Designing a minibinder against a Kineosporia SgcJ/EcaC family oxidoreductase

The target is an SgcJ/EcaC family oxidoreductase from Kineosporia, possibly a single domain of it.

Target sequence: MEQTVETLSAVASRMGRAWNDGDAAGFFADFAEDGKLVEFEGTIGQGRQALVQAQTPLFETVLKGSRLVDSSVEFAEIVQPGVGIVHHRAVLLMAGETDPLPTRYLSQLYVLHWRDERWQIVALHNSRVLSFRSIAQLDALAG

Starting binder sequence: SPSDLTPLEYDALIDIAVYAQIADASGRYDKERVKVNKRYLESLSKRVTNPEASERIEFVLGVLDELL

Computed backbone of the complex, before any changes:
Amino acid sequence: MEQTVETLSAVASRMGRAWNDGDAAGFFADFAEDGKLVEFEGTIGQGRQALVQAQTPLFETVLKGSRLVDSSVEFAEIVQPGVGIVHHRAVLLMAGETDPLPTRYLSQLYVLHWRDERWQIVALHNSRVLSFRSIAQLDALAG
Amino acid sequence: SPSDLTPLEYDALIDIAVYAQIADASGRYDKERVKVNKRYLESLSKRVTNPEASERIEFVLGVLDELL
């Protein structure tokens, strides 16, 4: 594997595929051993193995059959030797959904370190893309 | 998606489920936040009649109870 923008971008693609396969171990495979995930509302998980343990029952329950669609790397950049950032967008669809709710648009920032001849995620921040328009759309749906 | 839940309630259930699993796996959490999340899901449970929604709520409540 090479330290390039292409291999950096591929991290996001692998994670999306693993989610769609319901593969918790694969989803976190590129995390550093002590990597951090910041979820919605600021909840922080730390450690690849702890994150796999947390995700596994979610893929069996509330996230079963969910899919990440419309994945896009907005940018990927090697900001200095051995340090990369990726900004990734995706849309989360729950099982049986054909159209996303306004709360399902994801904006994700990855910070990666090149170690052991691979990109490793040291931090991932997962956010919703929300605006006053999104709030108005949710209000209309609750109606 | 569970038919008894509003879109915001459904996303809250998902978010609390994620919180509960991360808290359980890490051992790092605030018991007061656990209680707040538990109270919210208990209020949903009182109203919800859809079997799938009830099952998901009860599963997450079970995880939260183990943290208390």

All structures and binding outcomes described here are computed predictions, not measurements.

1. The starting binder receives L8A, D15Q, A17R and F59W. Its L8, A17 and F59 touch target L138, V62 and T61 respectively, while D15 forms a salt bridge with target R128 near the like-charged E41. Together the changes are predicted to destabilize the complex severely, and the starting binder stays. No reliable bound arrangement emerges, and the loss cannot be assigned to any one change.

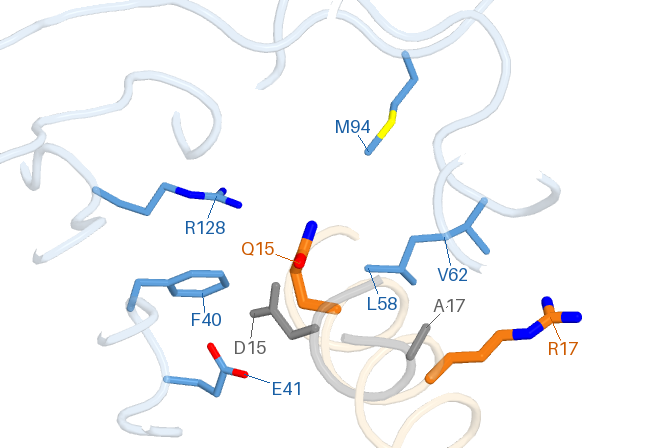
D15Q and A17R near target F40, E41, L58, V62, M94 and R128, with old side chains gray, new ones orange and target residues blue. These views use one predicted model apiece and draw its polar contacts as dashes; only those that persist from model to model count as bonds in the text.

2. P7L replaces a proline in the binder's first helix that rests against target L101. The prediction is a strongly destabilized complex, so proline stays. The model cannot place this binder with confidence. Leucine is also nonpolar, so proline's compact ring or its restraint on the backbone may be what matters.

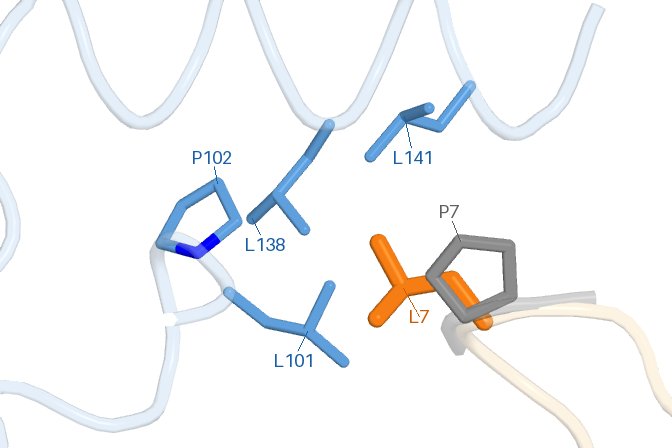
P7L with target L101, P102, L138 and L141.

3. V18F enlarges a first-helix residue that lies against target E39 and L58. This is predicted to destabilize the complex and is dropped. The ring adds contacts with target L37 and T43, but binder Q21 loses L58 and binder A25 loses A54. The extra bulk probably shifts the helix, and new contacts elsewhere do not compensate.

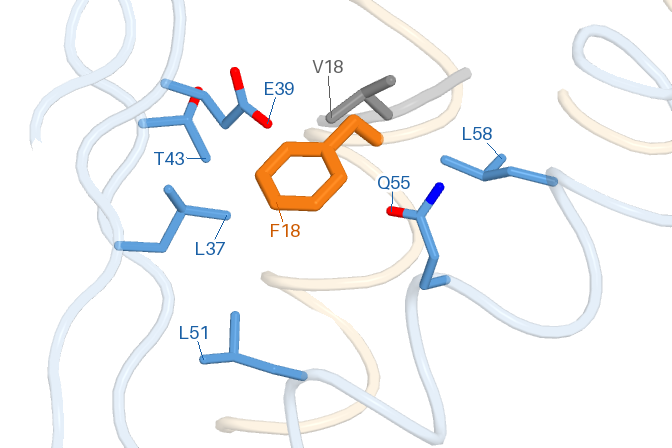
V18F with target L37, E39, T43, L51, Q55 and L58.

4. A17W puts tryptophan where the binder's alanine meets target V62. A less stable complex is predicted, and alanine remains. Tryptophan reaches target L58, T61 and V62, yet, alongside some gains elsewhere, binder P7, Y10 and V18 lose their respective contacts with L101, M94 and E39. Again, a large ring seems to disturb how the helix sits.

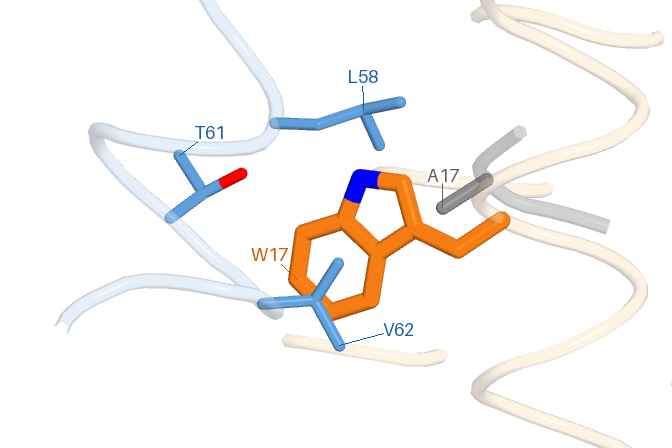
A17W with target L58, T61 and V62.

5. I14Q changes a first-helix isoleucine that contacts M94 in a target loop. It is predicted to destabilize the complex greatly and is discarded. No dependable binding geometry is found. A likely explanation is that a polar amide suits the greasy methionine poorly and is costly to bury.

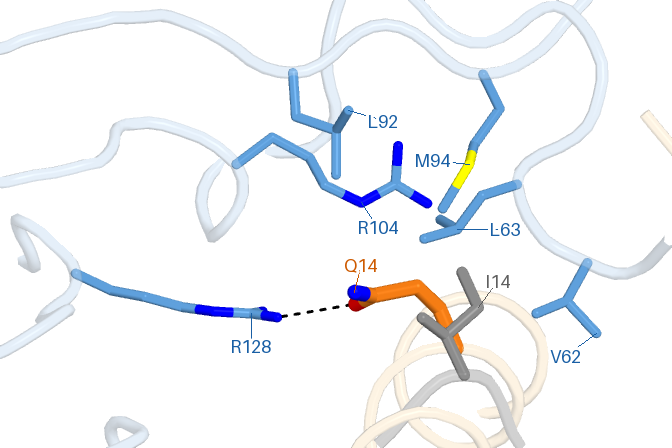
I14Q with target V62, L63, L92, M94, R104 and R128.

6. V18T swaps a methyl group for a hydroxyl on the binder residue touching target E39 and L58. Predicted stability is essentially unchanged, and valine stays. Threonine keeps both contacts. Since it shares valine's branched shape and phenylalanine does not, size appears more important here than a purely nonpolar surface.

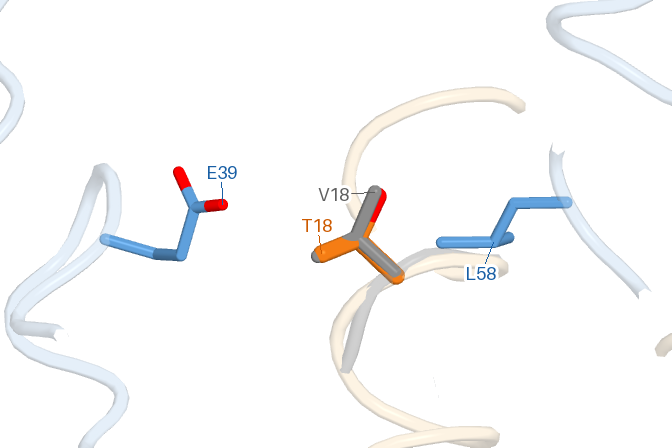
V18T with target E39 and L58.

7. D11E lengthens a first-helix acid that hydrogen-bonds to target T103 and forms a salt bridge with R104. The change is predicted to stabilize the complex, making this the best design so far. Glutamate keeps both bonds, adds a salt bridge to target R128 and lies along L101, T103 and R104. Binder R28 also gains contact with target I44. The extra methylene may help the acid reach both arginines in this setting.

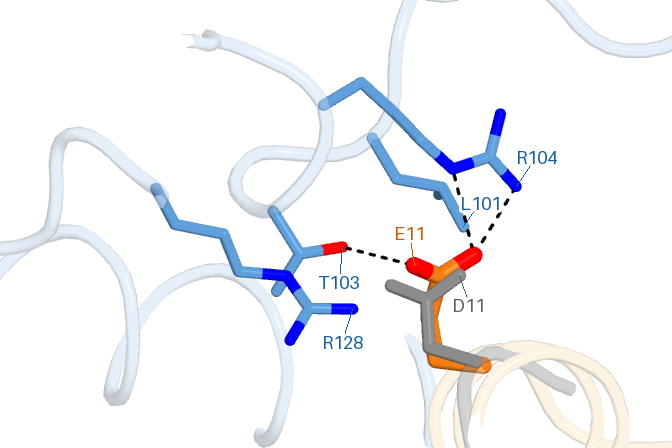
D11E with target L101, T103, R104 and R128.

8. Y10E, Y19F, A23S and R28I are added to design 7. Binder Y10 touches target M94, Y19 touches T43 and the loop residue R28 touches I44, while A23 has no lasting partner. The set is predicted neither to stabilize nor to destabilize the complex, and is not kept. E10 loses M94, F19 and I28 retain their partners, and S23 grazes T43. Gains and losses may cancel, but their separate effects are unknown.

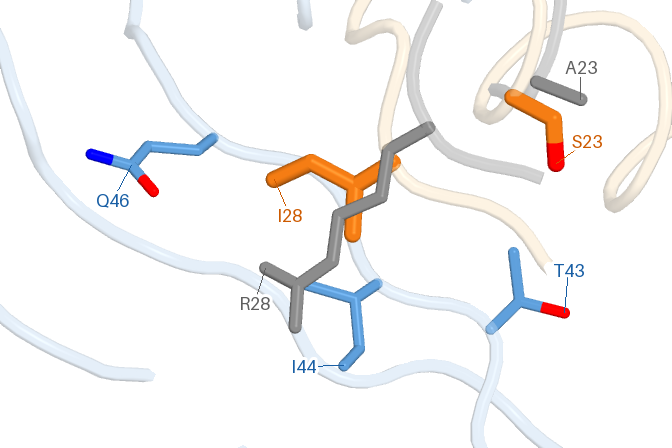
R28I and A23S with target T43, I44 and Q46.

9. R56N shortens a residue in the binder's third helix that leans on target T61 and V62. A more stable complex is predicted, and this becomes the best design so far. Asparagine touches only V62, while binder F59 gains target P57. The contacts explain little, although a small neutral side chain may fit this uncharged patch more easily than arginine.

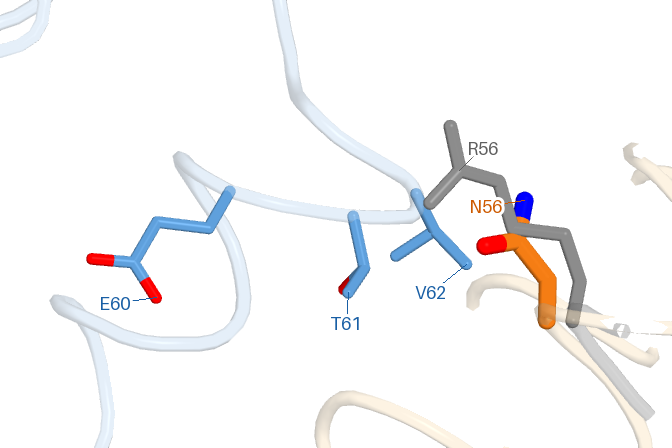
R56N with target E60, T61 and V62.

10. E11V replaces the binder glutamate that touches target L101, hydrogen-bonds to T103 and pairs with R104 and R128. Valine is predicted to destabilize the complex, so glutamate stays. Only a simple contact with T103 remains. The loss of the hydrogen bond and both salt bridges is the likely cause.

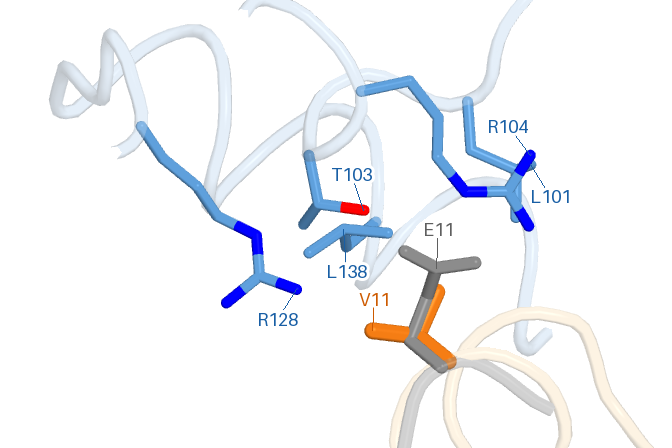
E11V with target L101, T103, R104, R128 and L138.

11. K35R exchanges one positive residue for another in the binder's second helix, where lysine has no regular contact with the target. The complex is predicted to be about as stable as before, and lysine is retained. Arginine finds no partner either, which probably explains the indifference.

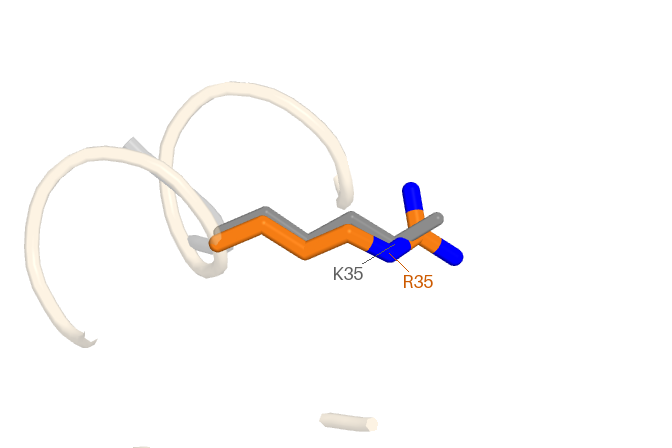
K35R, with no target residue near enough to be drawn.

12. D65E lengthens an acid in the binder's third helix that lies away from the target. Predicted stability holds level, and design 9 remains the best design so far. Glutamate is also out of contact. The same swap mattered at position 11, presumably because charged partners are within reach there.

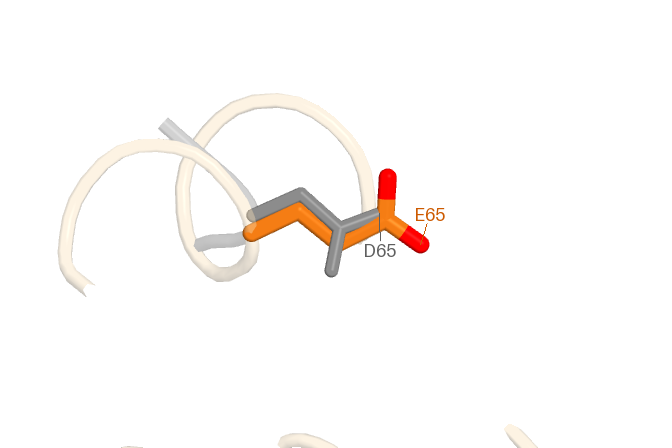
D65E, with no target residue within drawing range.

13. Y19F, now alone, removes the hydroxyl from the first-helix ring that rests on target T43. No appreciable stabilization or destabilization is predicted, and tyrosine stays. Phenylalanine only brushes target E41 and T43, suggesting that the hydroxyl contributes little.

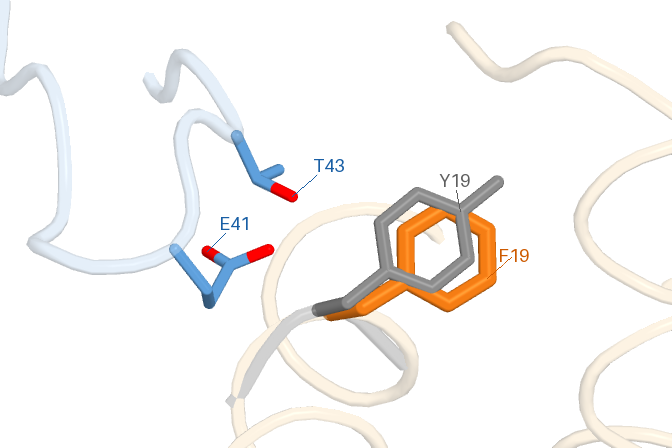
Y19F with target E41 and T43.

14. Q21F, R28I, N50D and F59I are made together on design 9. Binder Q21 lies against target A54, P57 and L58, R28 here hydrogen-bonds to Q46, F59 touches P57 and T61, and the loop residue N50 has no consistent partner. The combination is predicted to stabilize the complex, and all four changes enter the best design so far. F21 covers the same three residues, I28 meets target I44, I59 skims T61, and D50 stays out of contact. Binder R33 also gains a hydrogen bond to the backbone of target E41. An aromatic ring plausibly suits the nonpolar patch better than glutamine does, but no design isolates any of these changes.

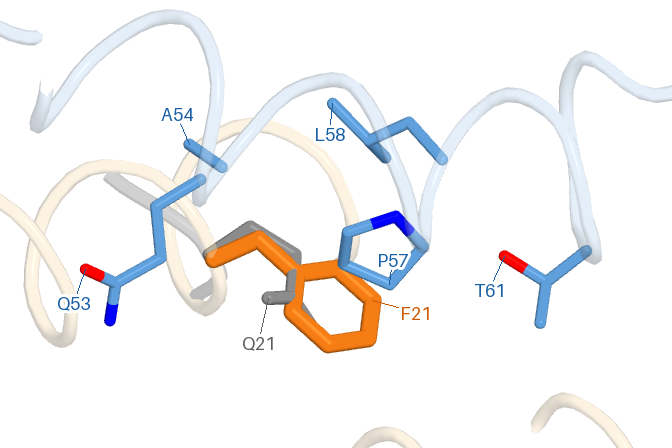
Q21F with target Q53, A54, P57, L58 and T61.

15. P7R, L8F, L13R and S26R all alter the binder's first helix. P7 touches target L101 and L141, L8 touches L138, L13 lightly meets V62, and S26 sits against G45 while hydrogen-bonding to the backbone of I44. The predicted destabilization is large, and the set is dropped. No trustworthy complex is modelled. Losing proline could be enough, as design 2 suggests, but any of these bulkier residues might crowd the interface.

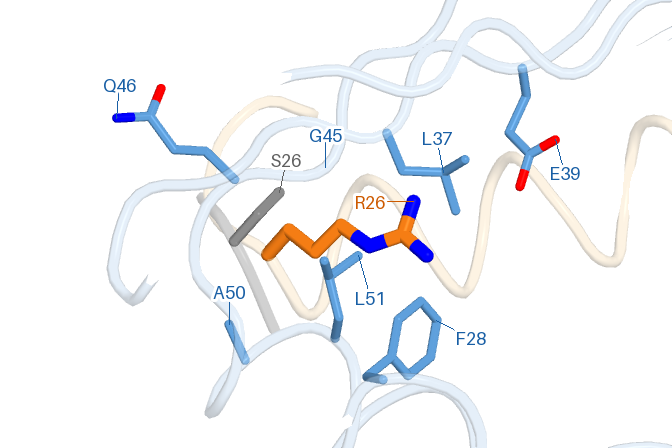
S26R with target F28, L37, E39, G45, Q46, A50 and L51.

16. L8I moves the branch point of the binder side chain that meets L138 on a target helix. This leaves predicted stability much as it was, and leucine is kept. Isoleucine preserves the contact, so either aliphatic shape seems adequate.

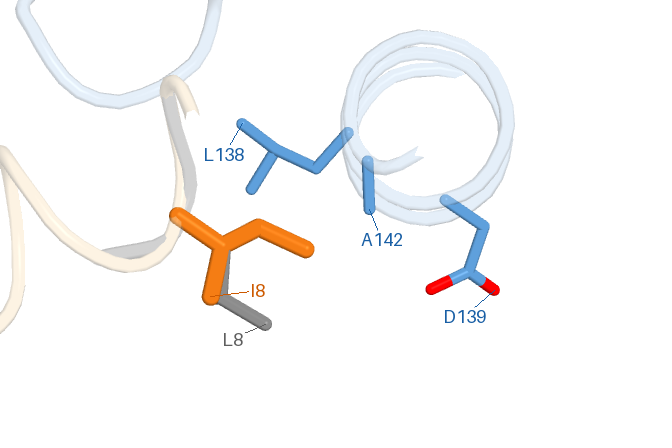
L8I with target L138, D139 and A142.

17. L8D, E11R, A17V and S26N come as a group. Binder L8 and A17 touch target L138 and V62, E11 bonds with T103, R104 and R128, and S26 bonds to the backbone of I44. These changes are predicted to destabilize the complex sharply and are not adopted. The binder's placement is too uncertain to read contacts from. An arginine facing two target arginines and an acid facing a leucine are both plausible causes, though neither is tested alone.

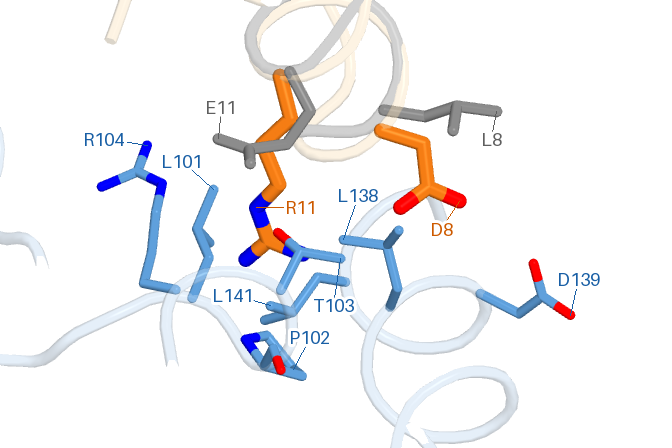
E11R and L8D, overlaid on the earlier design's pose, with target L101, P102, T103, R104, L138, D139 and L141.

18. E11D restores the starting aspartate in place of the binder glutamate that touches target L101 and bonds with T103, R104 and R128. The predicted complex is about equally stable, and glutamate stays. Aspartate loses L101 but keeps the hydrogen bond and now reaches both arginines. The advantage seen in design 7 therefore seems to depend on the surrounding binder, with charge mattering more than length.

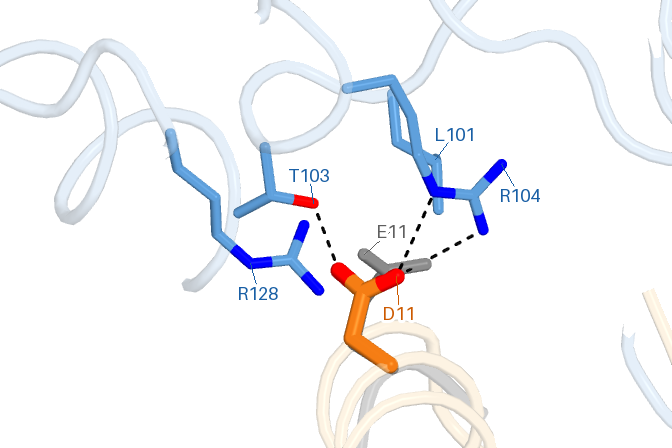
E11D with target L101, T103, R104 and R128.

The best design overall is design 14, which carries D11E, Q21F, R28I, N50D, R56N and F59I. It is predicted to form a far more stable complex than the starting binder, and its interface is modelled with confidence.

Final binder sequence: SPSDLTPLEYEALIDIAVYAFIADASGIYDKERVKVNKRYLESLSKRVTDPEASENIEIVLGVLDELL

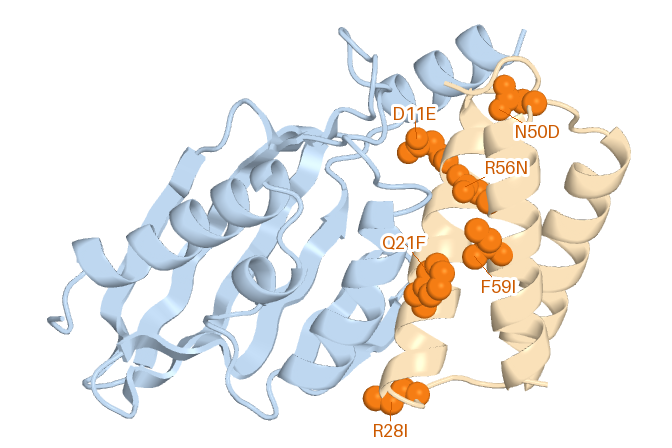
The whole final complex, with the target pale blue, the binder pale orange and side chains that differ from the start as orange spheres.

Against this target, the predictions favor a binder whose first helix carries most of the interface. They favor an acid at binder position 11, facing target T103, R104 and R128, proline at 7 against L101 and L141, and a nonpolar isoleucine at 14 against V62 and M94. Position 8 accepts leucine or isoleucine beside target L138. Compact residues suit the middle of the helix: alanine at 17, and valine or threonine at 18. Asparagine is preferred to arginine at 56, beside target T61 and V62.

The favored design also sets F21 on target A54, P57 and L58, and I28 on I44, although their benefit is predicted only as part of a group. Its other polar links join binder D15 to target R128, S26 to the I44 backbone, and R33 to E41 and T43, none of them tested alone.

The predictions argue against large rings at binder positions 17 and 18, glutamine at 14, replacing proline 7 and removing the negative charge at 11. Conservative changes away from the target, as at 35 and 65, offer no predicted gain.